Biochemist: Which surface does this antibody Fv cover on the TonB family protein from Acidiphilium sp. PM?

The target sequence: MHVTQTMRMLGVNGTAFIEFTLAPNGKLLSAQVYRSSGNPLIDRAALDAVRHHRFPPFPGTEDKTFAVPIEIRVGE

The starting Fv: VH: EVKLVESGGGLVKPGGSLKLSCTASGITLSNNRISWVRQIPEKRLEWVASILSLGYIDYPDSVKGRFTISRDNVRNILYLQMSSLRSEDTALYYCARLARRSYWGQGTLVTVSS VL: DIVMTQAAFSNPVTLGTSASISCRSTKSLDDDYGDIQFYWYLQKPGQSPQLLIYQVSKRASGVPDRFSSSGSGTDFTLRISRVEAEDVGVYYCAQRLQRTDTFGGGTKLEIK

Predicted structure:
């Protein structure tokens, strides 16, 4: 089962807050749910969105940690 | 070199208030989850507040409503406003980054005693 | 709330031998898709805590390879091979499940 089929069947939407850490070269070092949407399918989709995103590099030598809302909307 | 330096600790009576500061250099507080952690003498560590890069804030139930974390992004200073202090709040208070690169200050002592 | 439980003292060890320190949580820390936020800290006498292990098994920068950690679910173990005098101190486990952090009560490493 792939994500598109599951999302279409459920028709869910929601927002999960994902905390993630980037190295200065833009590499994703970690990602975890900070605040759950209340729906594990939405939380999984939000984590996948962060993991598949390509982050630009940034100056300096220290990694950075962010917590951002990821809104998932599913159409028919 | 990363440095976190806490200040503002001292002796205070129950029911009183105290504001702690943490001055940071070598690290930008607004790019990180930064926390206050206290250590009761000769006992366990207890997390008491965190502020995240976008300003989301969390507290445990033990201090919620009594403690307020805040951050001055321009001066790169973290604060902990404590009110309605109790004897069980007596502890060494650390400013800390609790991440894969961990940084802790030396702590500032708060003593709540009549 | 999640409680992290550790014995207050390790079994005393002879310098150069191995030590094990256990930590147990009241709730599983497993996560199918996120990284597990489980940590080990060492507090040497008179010092602030220092990070040894993050994400269950990854050594922090500058930590010797004689420190290792494993575990899943509710049970986690720190192992120290070839214990040295500088390893004396209190070892704390810690977790971050979503919004909150909790620390274990600490395990004091004792040398015979």
């Amino acid at each position: 089962m792939h994500v598109t089929q599951t999302m279409r069947m459920l028709g869910v939407n929601g927002t999960a807050f994902i905390e993630f850490t980037l190295a200065p070269n833009g590499k994703l070092l970690s990602a975890q749910v900070y605040r759950s949407s209340g729906n594990p399918l939405i939380d999984r989709a939000a984590l996948d969105a962060v993991r598949h995103h390509r982050f630009p590099p940034f100056p300096g030598t220290e990694d950075k940690t962010f917590a951002v809302p990821i809104e998932i909307r599913v159409g028919e | 070199e990363v440095k976190l330096v806490e200040s503002g600790g001292g002796l205070v009576k129950p029911g009183g208030s105290l504001k702690l500061s943490c001055t940071a250099s070598g690290i930008t507080l607004s790019n990180n989850r930064i926390s206050w952690v206290r250590q009761i003498p000769e006992k366990r560590l207890e997390w008491v507040a965190s502020i995240l890069s976008l300003g989301y804030i969390d507290y445990p139930d033990s201090v919620k409503g009594r403690f307020t974390i805040s951050r001055d992004n321009v001066r790169n200073i973290l604060y902990l406003q404590m009110s309605s202090l109790r004897s069980e709040d007596t502890a060494l208070y650390y400013c800390a980054r609790l991440a894969r690169r961990s940084y802790w200050g030396q702590g500032t002592l708060v003593t709540v005693s009549s | 709330d999640i409680v992290m439980t550790q014995a207050a003292f390790s079994n005393p060890v002879t310098l150069g031998t191995s030590a094990s320190i256990s930590c147990r949580s009241t709730k599983s820390l497993d996560d199918d898709y996120g990284d597990i936020q489980f940590y080990w800290y060492l507090q040497k006498p008179g010092q602030s805590p220092q990070l040894l292990i993050y994400q269950v098994s990854k050594r922090a920068s500058g930590v010797p390879d004689r420190f290792s950690s494993s575990g899943s679910g509710t049970d986690f173990t720190l192992r120290i091979s070839r214990v040295e005098a500088e390893d004396v101190g209190v070892y704390y486990c810690a977790q971050r499940l979503q919004r909150t952090d909790t620390f274990g009560g600490g395990t004091k490493l004792e040398i015979k």

Structural biologist: Mostly strands, plus an acidic loop and part of a helix. All structures and outcomes here are computed, not measured. Numbering runs sequentially along each chain.

Biochemist: How does heavy-chain R33S, in CDR-H1, fare?

Structural biologist: It ranks worse. The arginine forms a salt bridge with target E19, and the variant cannot be placed reliably. Serine probably lacks the necessary reach and charge.

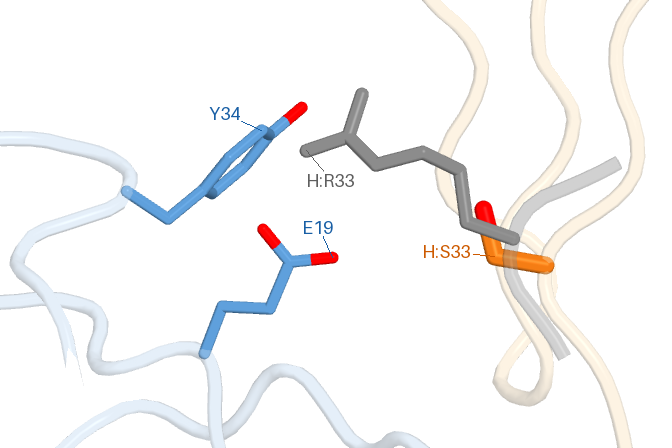
Heavy-chain R33S overlaid on the earlier pose near target E19 and Y34, with the old side chain gray, the new orange and target residues blue. Here and below, any dashes link polar atoms that lie close in one sampled model; the discussion ignores those that don't recur across predictions.

Biochemist: And heavy-chain L52Y, in CDR-H2?

Structural biologist: It is predicted to be deleterious. Leucine rests against target Y34 and A67. A rigid ring may not fit there, though the variant's pose is uncertain.

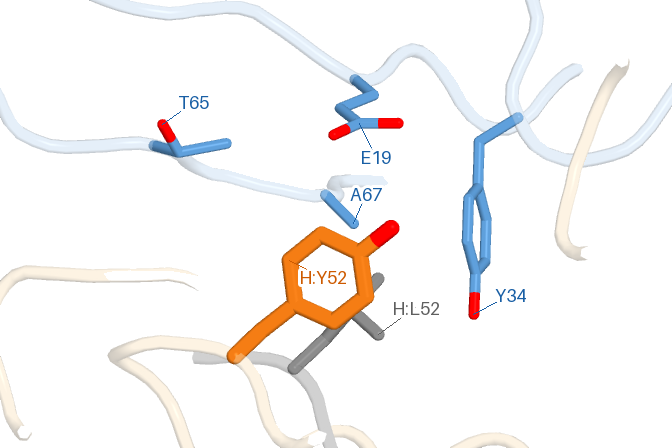
Heavy-chain L52Y with target E19, Y34, T65 and A67.

Biochemist: What about heavy-chain R33H + light-chain R99Y?

Structural biologist: The pair is inferior by the score, with no dependable pose. It removes the arginine paired with target E19 and the CDR-L3 arginine lying against target Y34 and the like-charged R35. Either could be responsible.

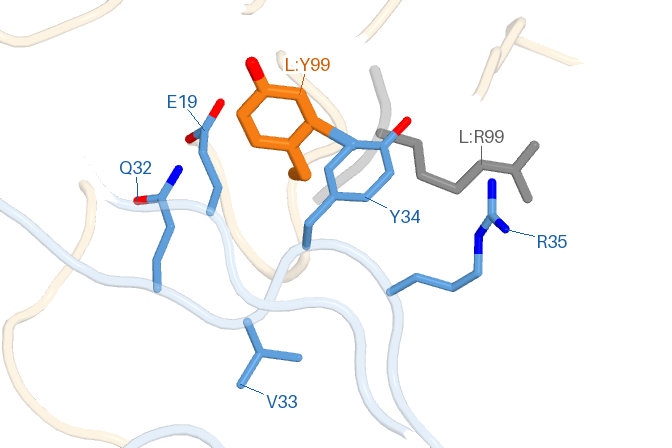
Light-chain R99Y with target E19, Q32, V33, Y34 and R35.

Biochemist: Heavy-chain D58E + R101P?

Structural biologist: This is computed to be unfavorable, and its placement is unclear. The original aspartate hydrogen-bonds to target Y34, while the CDR-H3 arginine engages target E62 and the T61 backbone. Extra length or proline's rigidity could disturb these contacts.

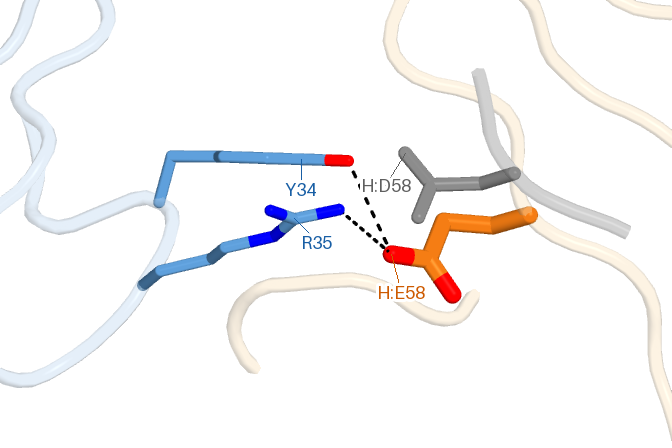
Heavy-chain D58E with target Y34 and R35.

Biochemist: Heavy-chain R33N + Y56R?

Structural biologist: That ranks worse, without a trustworthy pose. The partner for target E19 goes again, along with a CDR-H2 ring touching target F17 and Y34.

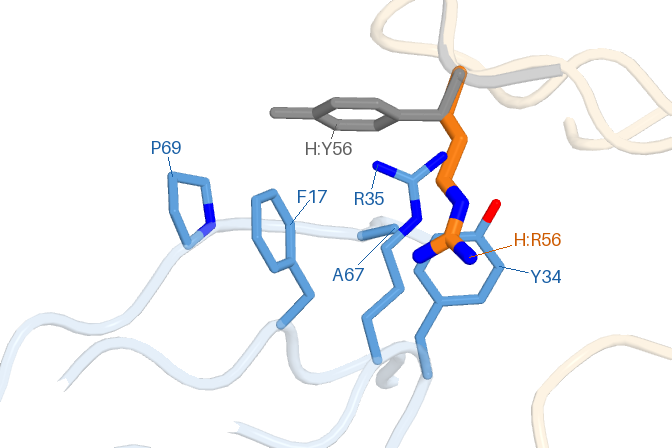
Heavy-chain Y56R overlaid on the earlier pose near target F17, Y34 and R35.

Biochemist: What does heavy-chain Y56A do alone?

Structural biologist: It is predicted to be neutral. Alanine still meets target Y34, but contacts with target F17, A67, V68 and S30 lapse across the interface. The ring seems dispensable.

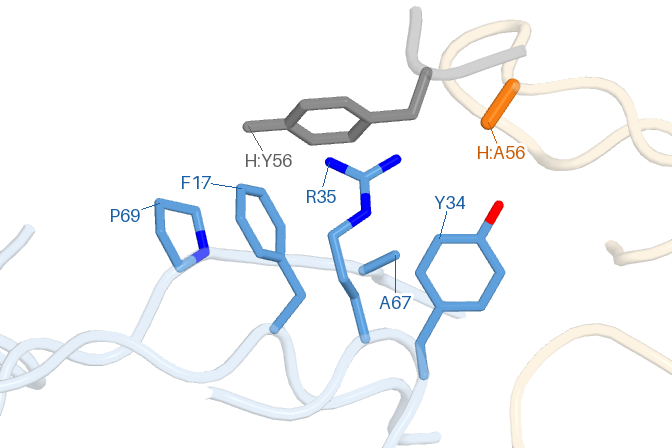
Heavy-chain Y56A with target F17, Y34 and A67.

Biochemist: Heavy-chain N31Q + light-chain G34F?

Structural biologist: They are predicted to be deleterious, leaving the pose unresolved. The CDR-H1 asparagine touches target K64 and pairs backbones with T65; the CDR-L1 glycine skims target A31, Q32, L47 and R51. Either site may lack room.

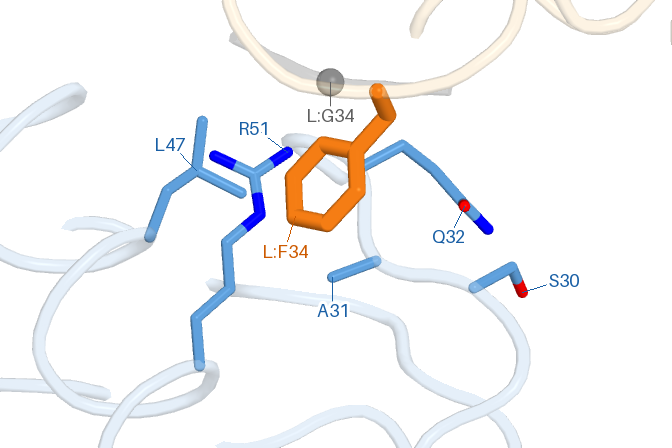
Light-chain G34F overlaid on the earlier pose near target A31, Q32, L47 and R51.

Biochemist: Heavy-chain Y56Q?

Structural biologist: It ranks far better and becomes the working design. Glutamine gives up target F17, keeps Y34 and hydrogen-bonds to the A67 backbone. Heavy-chain N32 and S53 also gain contacts with target T65 and F66, respectively. Since alanine is neutral, the amide's bond plausibly matters more than removing the ring.

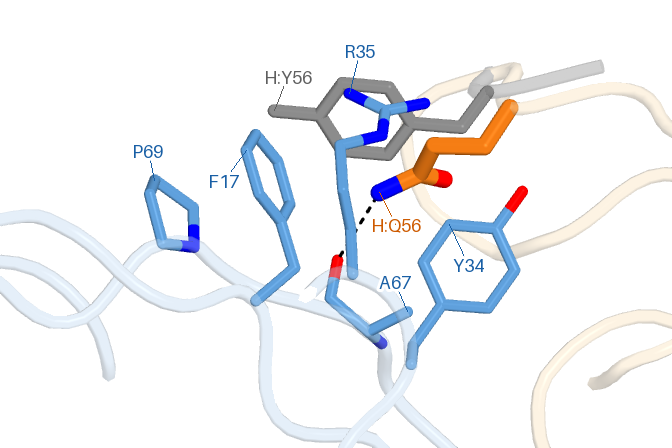
Heavy-chain Y56Q with target F17, Y34 and A67.

Biochemist: Light-chain Y33D + Q98R?

Structural biologist: The pair is computed to be favorable and is carried forward. In CDR-L1, tyrosine's contacts with target R44 and R51 give way to aspartate's backbone bond with V33, despite the nearby negative D43. In CDR-L3, arginine only grazes the target, as glutamine does. Heavy-chain S53 gains a bond to the target T65 backbone, while heavy-chain N32 loses one. Neither substitution can be credited alone.

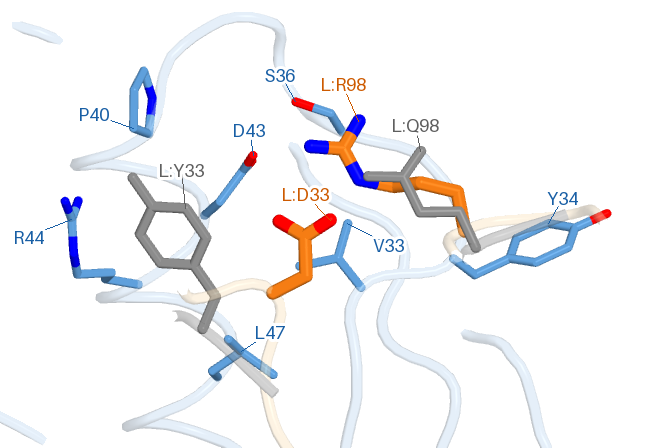
Light-chain Y33D + Q98R with target V33, Y34, D43 and R44.

Biochemist: Heavy-chain A99N, in CDR-H3?

Structural biologist: It ranks about level, so it is not kept. Alanine makes no stable contact, and asparagine merely brushes target T21, D63 and T65. New light-chain hydrogen bonds to target Q32 and R44 bring no evident benefit.

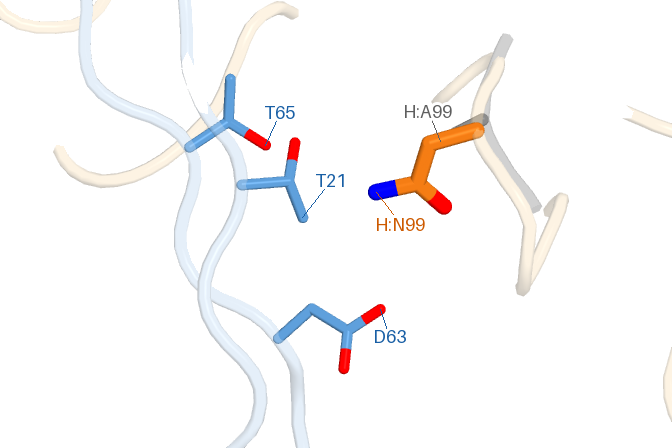
Heavy-chain A99N with target T21, D63 and T65.

Biochemist: Heavy-chain R97I + light-chain R98G?

Structural biologist: Together they are superior by the score and join the working design. Isoleucine, in CDR-H3, gives up a salt bridge with target E62, and glycine remains peripheral. However, heavy-chain T28 and N31 now hydrogen-bond to E62, while light-chain D33 trades target V33 for a salt bridge with R44. The benefit may come from this rearrangement.

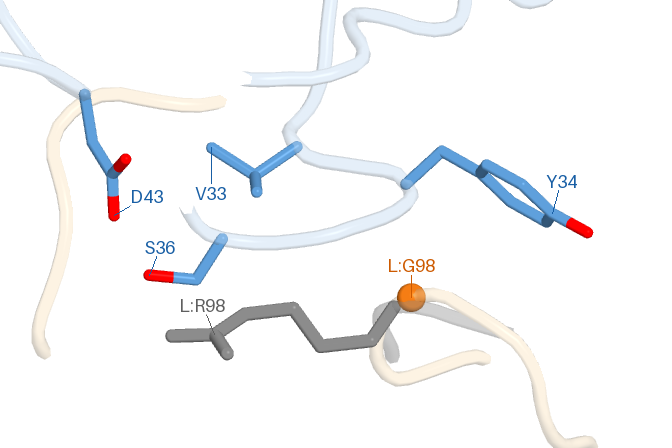
Light-chain R98G with target V33, Y34, S36 and D43.

Biochemist: What about reverting with heavy-chain Q56Y + I97R?

Structural biologist: That ranks far worse. Tyrosine recovers target F17 but loses the A67 backbone bond. Arginine does not regain its salt bridge, and heavy-chain N31 releases target E62. This fits a role for glutamine, without isolating it.

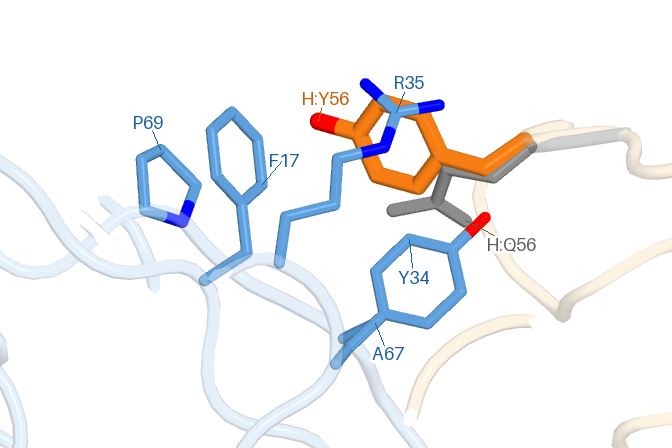
Heavy-chain Q56Y with target F17, Y34 and A67.

Biochemist: Light-chain L97Y + G98L, in CDR-L3?

Structural biologist: They are computed to be unfavorable. Position 97 makes no lasting contact either way, and the new leucine settles against target V33. The contacts do not explain the decline.

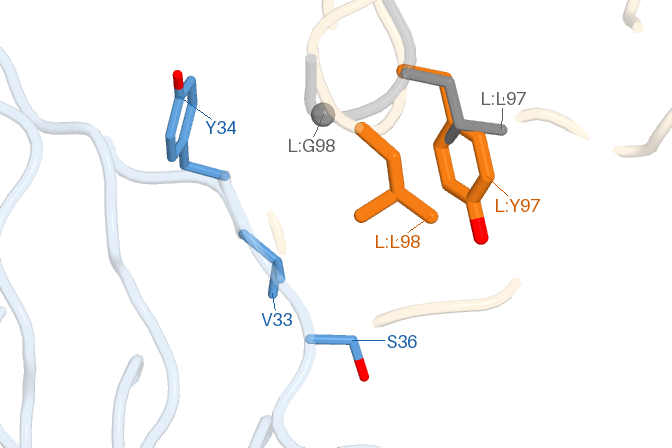
Light-chain L97Y + G98L with target V33, Y34 and S36.

Biochemist: Heavy-chain L52M + light-chain G34F?

Structural biologist: This design is far inferior by the score. Methionine extends its contacts from target Y34 to E19 and A67, and phenylalanine meets R44 and L47. Yet light-chain D35 loses target S30 and its hydrogen bonds to A31. The neighboring ring may displace it, though methionine could contribute.

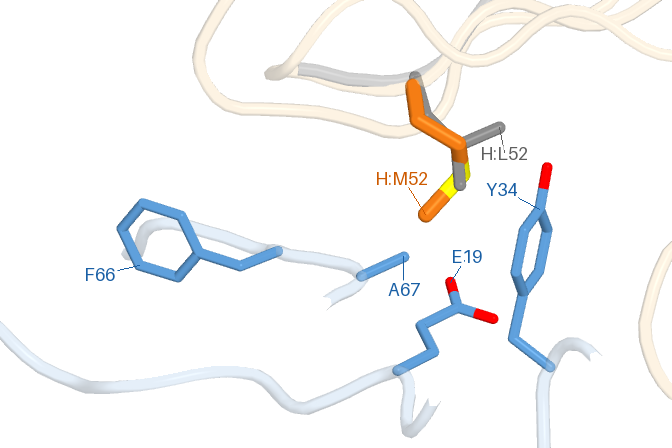
Heavy-chain L52M with target E19, Y34, F66 and A67.

Biochemist: Light-chain R96H, in CDR-L3?

Structural biologist: It is predicted to be strongly deleterious, with no reliable pose. Arginine's slight contact with target E19 hardly explains that; it may supply nearby positive charge or support the loop.

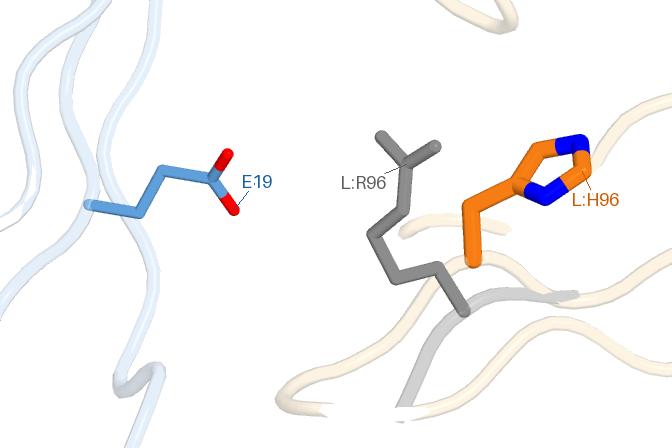
Light-chain R96H with target E19.

Biochemist: Heavy-chain I27P + D58S?

Structural biologist: The pair ranks far worse. Position 27 stays at the fringe of target E62, while serine loses aspartate's hydrogen bond and close fit with target Y34. That loss is a plausible cause, but proline could also distort CDR-H1.

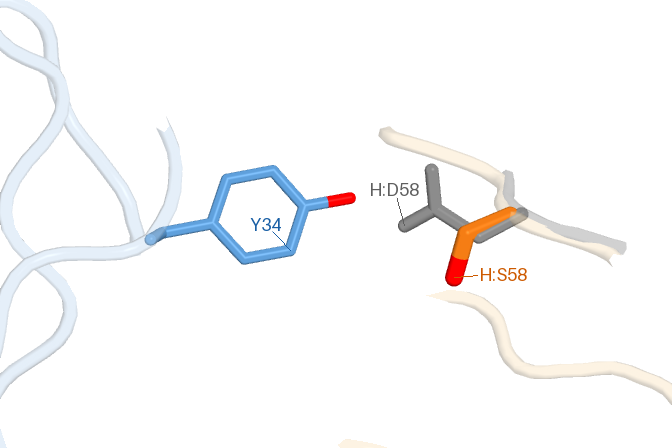
Heavy-chain D58S with target Y34.

Biochemist: Light-chain D35L + R99V?

Structural biologist: They are computed to be highly unfavorable, and the pose is doubtful. Aspartate bonds to the target A31 backbone and forms a salt bridge with R51, which leucine's side chain cannot do. The arginine resting on target Y34 goes too, so the cause is ambiguous.

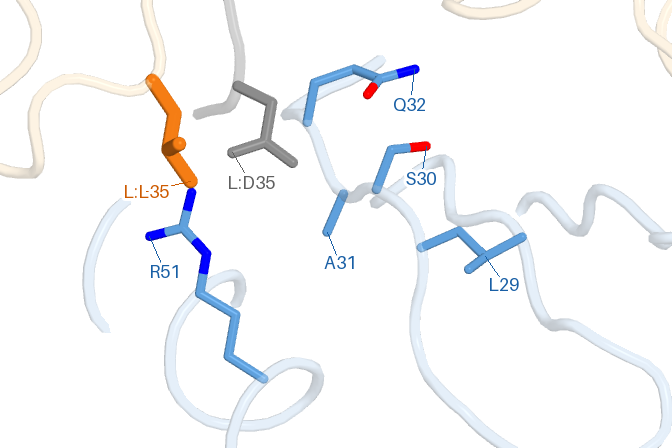
Light-chain D35L with target S30, A31, Q32 and R51.

Biochemist: Which design is best overall?

Structural biologist: The one with heavy-chain Y56Q + R97I and light-chain Y33D + Q98G. It ranks far better than the start, with a confidently predicted interface.

Its sequence: VH: EVKLVESGGGLVKPGGSLKLSCTASGITLSNNRISWVRQIPEKRLEWVASILSLGQIDYPDSVKGRFTISRDNVRNILYLQMSSLRSEDTALYYCAILARRSYWGQGTLVTVSS VL: DIVMTQAAFSNPVTLGTSASISCRSTKSLDDDDGDIQFYWYLQKPGQSPQLLIYQVSKRASGVPDRFSSSGSGTDFTLRISRVEAEDVGVYYCAQRLGRTDTFGGGTKLEIK

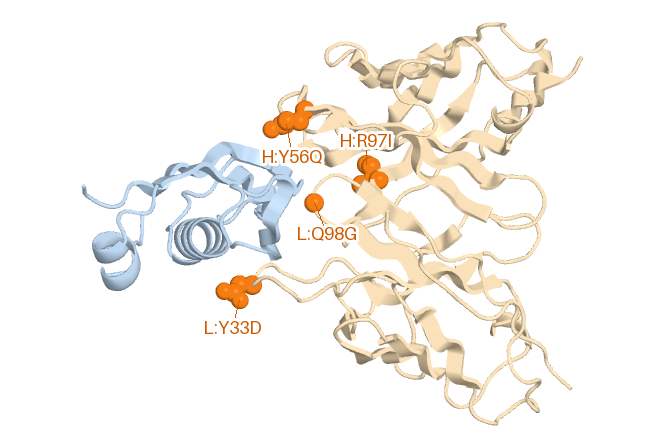
The final complex, target pale blue and binder pale orange, with side chains that differ from the start as orange spheres.

Biochemist: What does this target want from a binder?

Structural biologist: The predictions favor polar groups that reach its exposed backbone: heavy-chain Q56 at target A67, heavy-chain N31 and S53 at T65, and light-chain D35 at A31. Target Y34 is cradled by heavy-chain L52, Q56 and D58 and light-chain R99. Opposite charges pair heavy-chain R33 and R100 with target E19 and D63, and light-chain D33 and D35 with target R44 and R51, though most of these pairings are not tested alone.

The predictions argue against shortening heavy-chain R33, putting tyrosine at heavy-chain 52 or replacing light-chain R96 with histidine. Less certainly, since the evidence comes from paired substitutions, they favor keeping heavy-chain D58 and light-chain D35 and avoiding bulky hydrophobic side chains at light-chain 34 and 98.